Notes on a designed minibinder against an aryl carrier domain

The target is the aryl carrier domain from Corynebacterium, and the chemical problem at the chosen site is that greasy and charged surfaces lie close together. The target offers hydrophobic side chains in I34, L37, A38, I52 and L56, polar ones in N32, S33, N53 and S57, and two neighboring acids, E40 and E41. A binder has to cover the first group without wasting the second and third. Carrier domains of this family hold their substrate on a flexible arm attached to a conserved serine.

Target sequence: MTYQQSIILHFLSDLFDDEVQPGDNFIDLGGNSITALALEEQLAQKGIQVSINEILSEPIGEWGKRDA

The binder is a minibinder of 77 residues, and its first two helices face the target.

Starting binder sequence: SPTTMEQIIDKVADIAVRGKLDDLTIKLKELAKAYAAGDSRRFLSILEEVVREFPDQISQEDLEALKSLLEKLKKEV

The predicted pose of the binder on its target:
Amino acid sequence: MTYQQSIILHFLSDLFDDEVQPGDNFIDLGGNSITALALEEQLAQKGIQVSINEILSEPIGEWGKRDA
Amino acid sequence: SPTTMEQIIDKVADIAVRGKLDDLTIKLKELAKAYAAGDSRRFLSILEEVVREFPDQISQEDLEALKSLLEKLKKEV
């Protein structure tokens, strides 16, 4: 688990007020497209590049693996 | 329950992600910005562009769903 992934999981655990695991899917946790778009922007403000495609379709532990 | 605009955003996001349609993702972000600004006329204009510009990249079922939501939104604004 990278430092970035730990930051993402902590942020999401606060957002959902629940323990979030790398195998979870954002939509299955109760996210939706509007909250996903807001999340993409919030993560970008923290310097974390995760695309809307990743947020909506990839398990959380896979987010950001395509960044430089 | 979600508003018509929220249903549209959710539907466009589903289409763009499943189809890996990068150009549609750009339109999705424009829709979200118009929604957040409360700009219904801009939102309608962008959705009309989606329906007009992506018909061959979207399944007939999804295109009909978007057209139905577009007509519903027109009645509300």

Every structure and every binding effect described here is a computed estimate, and only experiments could confirm it. In the starting model, binder residues E6, I9 and Y35 lie against the target's I34, while D10 hydrogen-bonds to S33. V17 rests on N53 and L56, L28 covers L37, and K29 forms a salt bridge with E40. Each trial below is compared with the template, meaning the best design so far.

The first trial makes two swaps, D10H on helix 1 and K29H on helix 2. Predicted affinity increases, and the double swap becomes the template. D10 had one hydrogen bond to the target's S33; H10 instead lies against N32, S33 and I34. At the other site, K29's salt bridge with E40 gives way to a hydrogen bond and close packing from H29 on the same acid. A32 of the binder also gains contact with L37. A plausible reason is that histidine, being both polar and aromatic, suits this mixed surface, but the two swaps arrive together and neither can be credited alone.

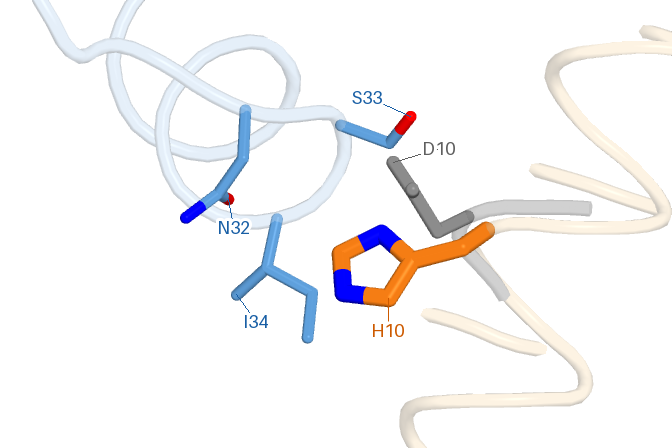
Close-up of D10H, with the old side chain in gray, the new one in orange and target residues N32, S33 and I34 in blue. Each close-up shows one of several predicted models, with close polar atoms joined by dashes; the description keeps to bonds found in a majority of the models.

The next trial is E6Q, near the start of helix 1. Predicted affinity decreases sharply, so the template keeps E6. The contact does not account for this: Q6 still lies against the target's I34, just as E6 does. What the swap removes is a negative charge at nearly constant size, which suggests that the charge matters, although the model shows no target partner for it.

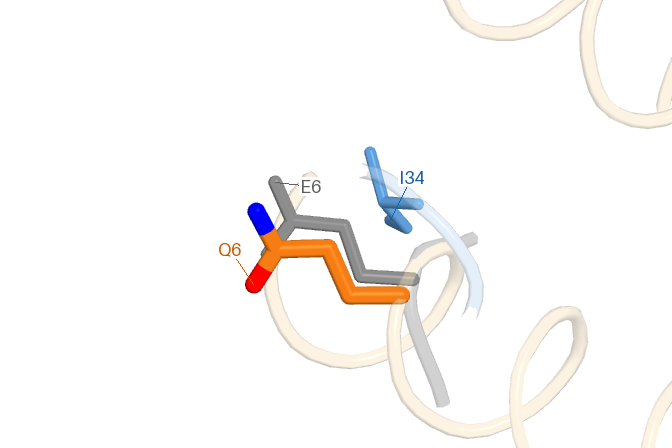
Close-up of E6Q, with target residue I34 drawn.

Now V17K on helix 1 and H29A on helix 2 are tried together. Predicted affinity decreases by a large margin, and the template stands. V17 had been resting on the target's N53 and L56, and H29 had been bonded to and packed on E40. With both changed, the model no longer settles on a reliable placement, so no new contacts can be read. Lysine puts a charge where a small greasy side chain sat, and alanine cannot hydrogen-bond through its side chain; either loss could contribute, and the pair does not separate them.

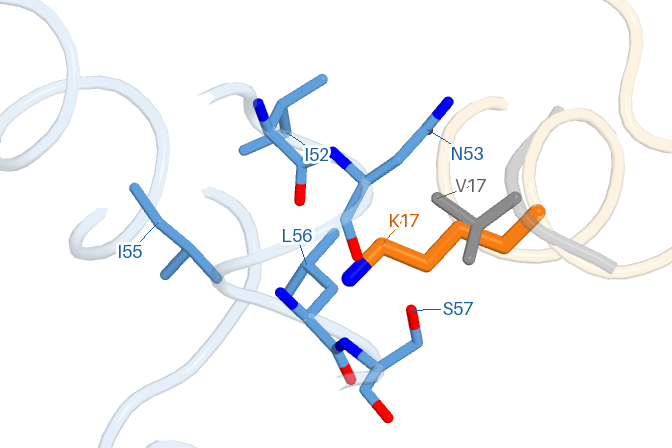
Close-up of V17K, laid onto the earlier design's pose, with target residues I52, N53, I55, L56 and S57 drawn.

Two neighbors on helix 2 change in the following trial, L28I and A32G. The result is a large decrease in predicted affinity, and neither swap is kept. Both L28 and A32 touch the target's L37 in the template; afterward the modelled pose is too uncertain to say what either touches. Glycine has no side chain to offer a greasy neighbor, which may be part of the problem, but the share belonging to L28I remains unknown.

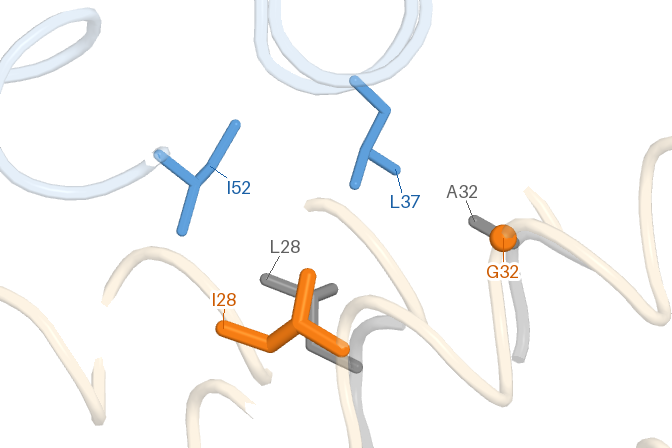
Close-up of L28I and A32G, with target residues L37 and I52 drawn.

Position 32 comes up again, this time as A32F. Predicted affinity increases, and F32 enters the template. The small alanine reached only L37 on the target, whereas the phenylalanine covers L37 and A38. Nearby, the binder's K33 now forms a salt bridge with E41. The likeliest reason is simple: a large aromatic side chain buries more of this greasy patch than a methyl group can.

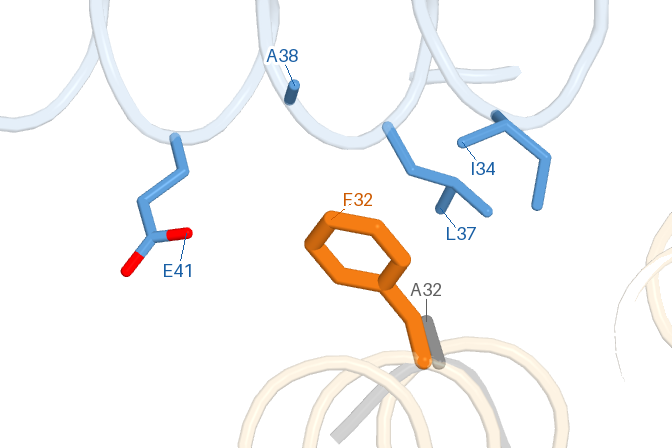
Close-up of A32F, with target residues I34, L37, A38 and E41 drawn.

Would another greasy side chain do as well there? The trial is F32I. Predicted affinity decreases sharply, and F32 stays in the template. Phenylalanine's packing on the target's L37 and A38 is replaced by a model without a dependable pose. Isoleucine is hydrophobic but smaller and not aromatic, so greasiness alone is apparently not enough at this position.

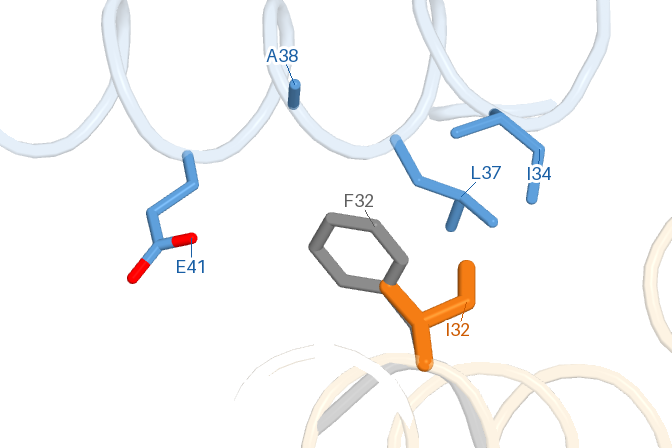
Close-up of F32I, laid onto the earlier design's pose, with target residues I34, L37, A38 and E41 drawn.

Back on helix 1, the swap is E6D. It brings a large decrease in predicted affinity, and the template is unchanged. E6 lies against the target's I34, but with D6 the prediction loses its firm placement. Aspartate keeps the negative charge and shortens the side chain. Taken with E6Q, this suggests that position 6 needs both glutamate's charge and its length.

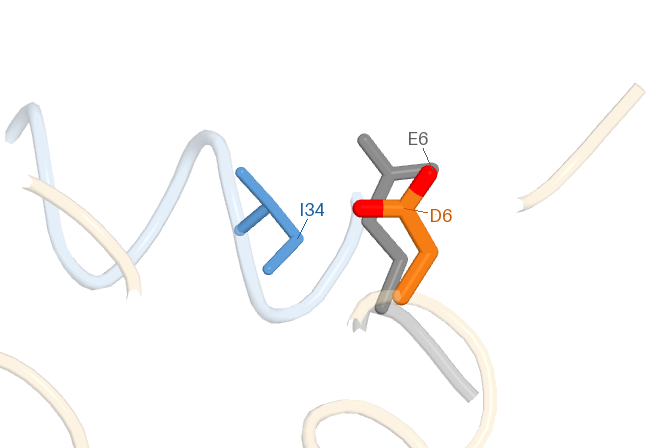
Close-up of E6D, laid onto the earlier design's pose, with target residue I34 drawn.

F32L tests a different branched side chain on helix 2. Again predicted affinity decreases by a wide margin, and F32 is retained. The template's contacts with the target's L37 and A38 have no trustworthy counterpart in the variant. Leucine, like isoleucine, is greasy without being aromatic, so the flat ring itself seems to be what this patch rewards.

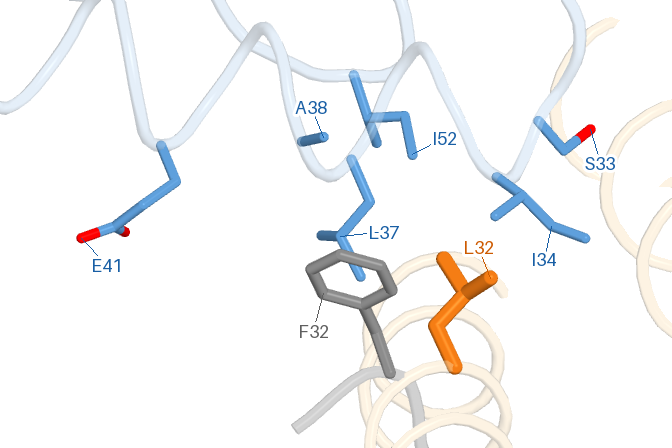
Close-up of F32L, with target residues S33, I34, L37, A38, E41 and I52 drawn.

The same position then receives a charge, in F32E. Predicted affinity decreases greatly, and the template keeps its phenylalanine. F32 sits on the target's L37 and A38, with E41 not far off; E32 gives no pose that can be relied on. A negative side chain is a poor match for a hydrophobic patch beside an acid, which probably explains the loss.

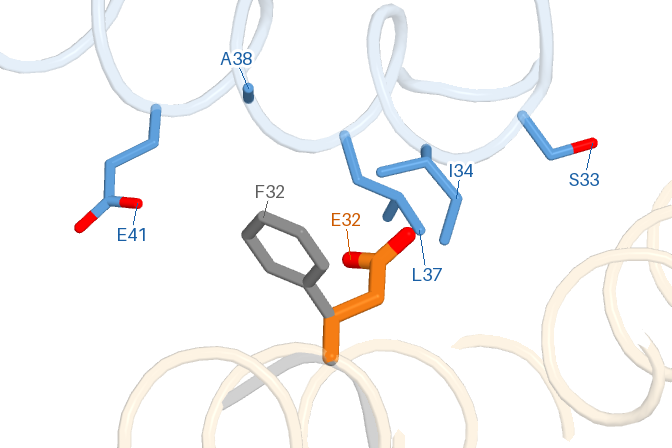
Close-up of F32E, laid onto the earlier design's pose, with target residues S33, I34, L37, A38 and E41 drawn.

One turn further along helix 2, the trial is A36E. Predicted affinity increases, and E36 joins the template. The contacts do not explain this gain. A36 had no lasting contact with the target, and E36 comes near E41, an acid of the same charge, which would ordinarily be expected to cost something. The result is best recorded as favorable but unexplained.

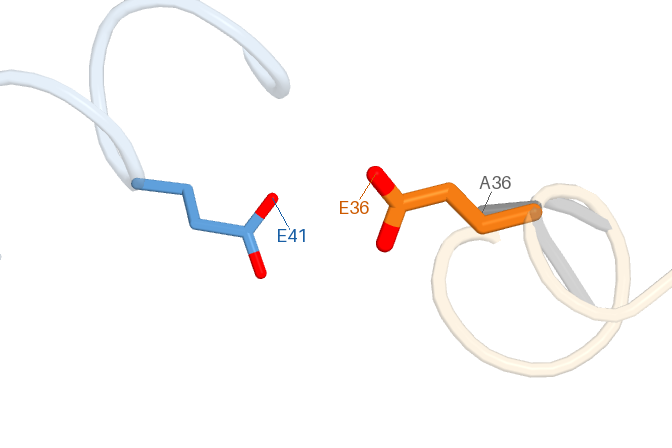
Close-up of A36E, with target residue E41 drawn.

E6D is now repeated, because the template has changed since it was first tried and now carries E36. Predicted affinity decreases sharply once more, and E6 remains. As before, glutamate's contact with the target's I34 gives way to an unsettled model. The shorter acid is still a poor substitute, so the need for glutamate's length does not appear to depend on what occupies position 36.

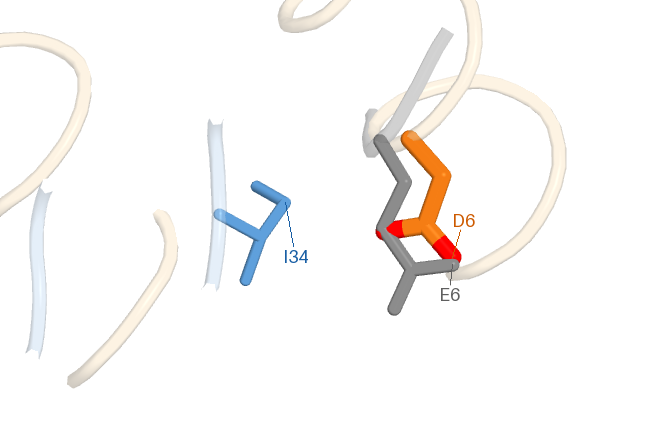
Close-up of E6D, laid onto the earlier design's pose, with target residue I34 drawn.

Two helix 2 swaps follow together, F32E and E36K. The pair causes a large decrease in predicted affinity, and the template is kept. F32 had covered the target's L37 and A38, and E36 had stood near E41; neither new side chain is placed with confidence. On paper, K36 should suit the acidic E41 better than E36 does. Since F32E is already very damaging alone, though, this trial says little about lysine at 36.

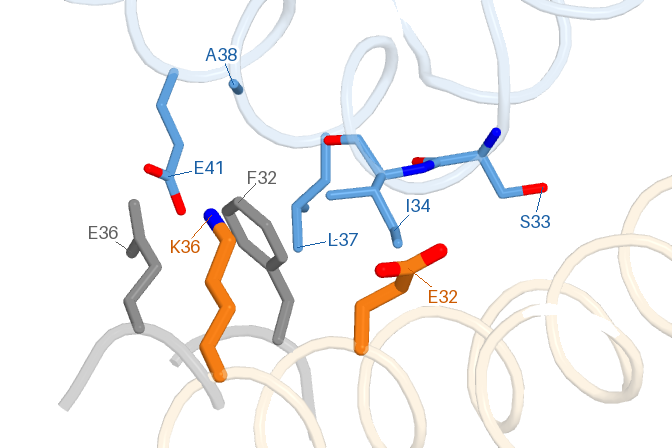
Close-up of F32E and E36K, with target residues S33, I34, L37, A38 and E41 drawn.

The next pair is M5K on helix 1 and T25I on helix 2. Predicted affinity is essentially unchanged, and the template stays as it was. Position 5 has no steady contact with the target before or after. T25 only grazes I52 and N53, while I25 settles against I52. That extra greasy contact brings no visible benefit, perhaps because it lies at the margin of the interface, though a small gain from one swap could be hiding a small loss from the other.

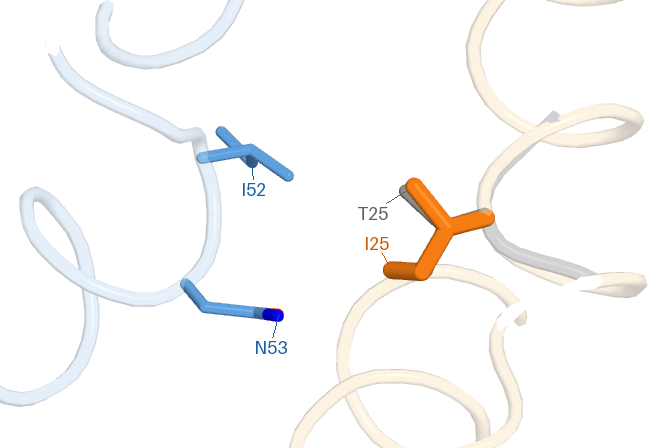
Close-up of T25I, with target residues I52 and N53 drawn.

K33M, beside F32 on helix 2, is the next trial. Predicted affinity decreases sharply, and K33 stays. In the template, K33 forms a salt bridge with the target's E41; M33 makes no steady contact with the target at all. Methionine is long but uncharged, so it cannot replace that pairing, and the binder's own E36 is left near E41 without the lysine's positive charge alongside.

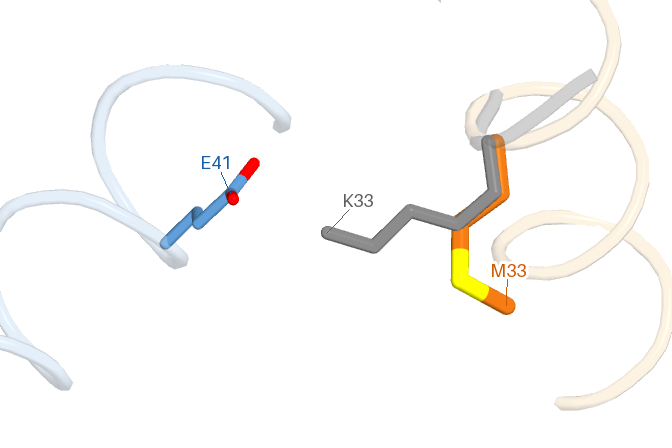
Close-up of K33M, with target residue E41 drawn.

Also on helix 2, E30Q removes a negative charge while barely altering size. Predicted affinity holds steady, and the template is not replaced. Neither E30 nor Q30 has a steady contact with the target, which fits the flat result. The contrast with E6Q is useful: the same exchange can matter greatly at one position and hardly at all at another.

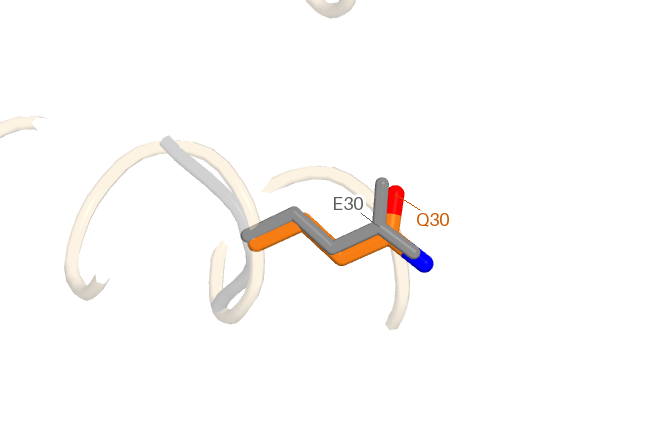
Close-up of E30Q, where no target residue is close enough to be drawn.

E6G and F32L are then combined, one on each helix. Predicted affinity decreases by a large amount, and both original residues stay in the template. E6's contact with the target's I34 and F32's with L37 and A38 are replaced by a pose too doubtful to interpret. Glycine removes the whole side chain at position 6, but F32L is costly by itself, so the damage cannot be divided between them.

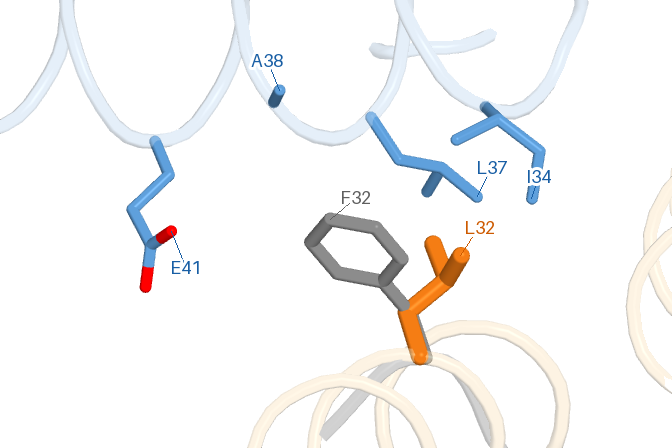
Close-up of F32L, laid onto the earlier design's pose, with target residues I34, L37, A38 and E41 drawn.

L28M asks whether a more flexible greasy side chain suits the middle of helix 2. Predicted affinity decreases, clearly though less drastically than in many other trials, and L28 is kept. M28 still covers the target's L37 and adds I52, yet the binder's Y35 loses its contact with I34. The new contact apparently does not make up for the one lost elsewhere.

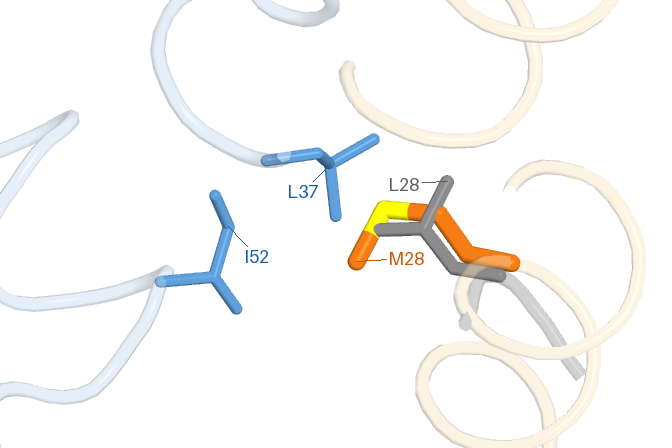
Close-up of L28M, with target residues L37 and I52 drawn.

Another trial changes two helix 1 residues at once, E6L and H10F. Predicted affinity decreases sharply, and the template holds. E6 had been against the target's I34, and H10 against N32, S33 and I34; the variant has no confident arrangement to compare. Both swaps give up polar character, which may suit I34 but not the polar N32 and S33. Which swap does more harm is not resolved.

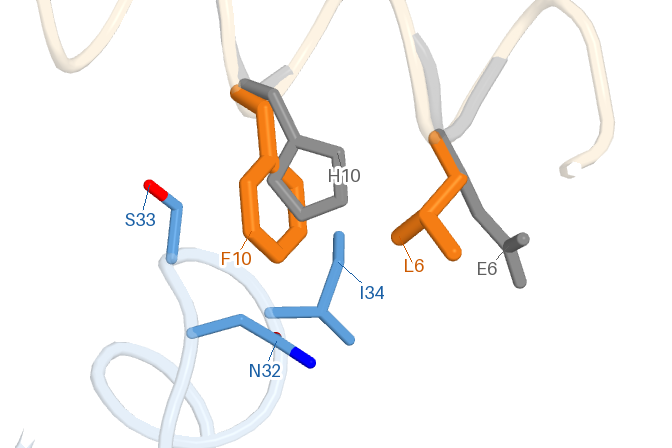
Close-up of H10F and E6L, laid onto the earlier design's pose, with target residues N32, S33 and I34 drawn.

With the trials finished, the best design is the template that carries D10H, K29H, A32F and A36E. Its predicted affinity is far higher than that of the starting binder, and its modelled interface is confident.

Final binder sequence: SPTTMEQIIHKVADIAVRGKLDDLTIKLHELFKAYEAGDSRRFLSILEEVVREFPDQISQEDLEALKSLLEKLKKEV

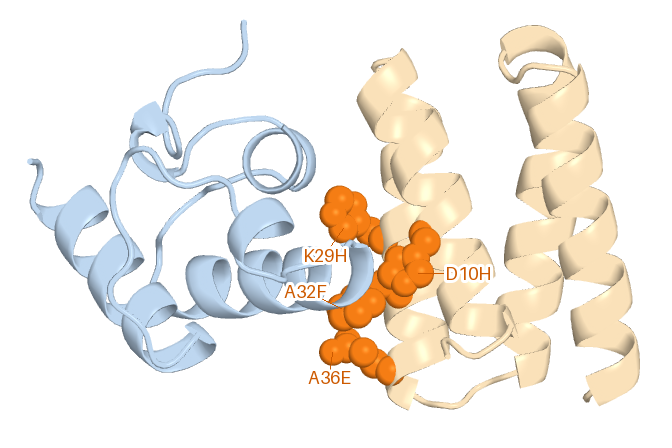
The whole final complex, with the target in pale blue, the binder in pale orange, and the side chains that differ from the start as orange spheres.

Taken together, the predictions favor a binder that meets this target with two helices of mixed character. On helix 2, position 32 wants a large aromatic side chain over L37 and A38: phenylalanine improves on alanine, while isoleucine, leucine and glutamate all fail there. Position 28 favors leucine on L37; methionine is worse, and isoleucine has been seen only alongside A32G. Position 33 needs a positive charge to pair with E41. Histidine at 29, against E40, and at 10, against N32, S33 and I34, belongs to a favorable pair, though their separate shares are unknown. On helix 1, position 6 calls for glutamate specifically, since losing either its charge or its length is costly, for reasons the contacts only partly show. I9 and Y35 also cover I34 but were never varied, and V17 on N53 is best left greasy, with the caution that V17K was tried only together with H29A. Glutamate at 36 helps without a clear explanation. The things to avoid are acids or smaller side chains on the L37 and A38 patch, and the loss of the lysine facing E41. Positions 5, 25 and 30 seem tolerant of the swaps tried, so they offer little to gain.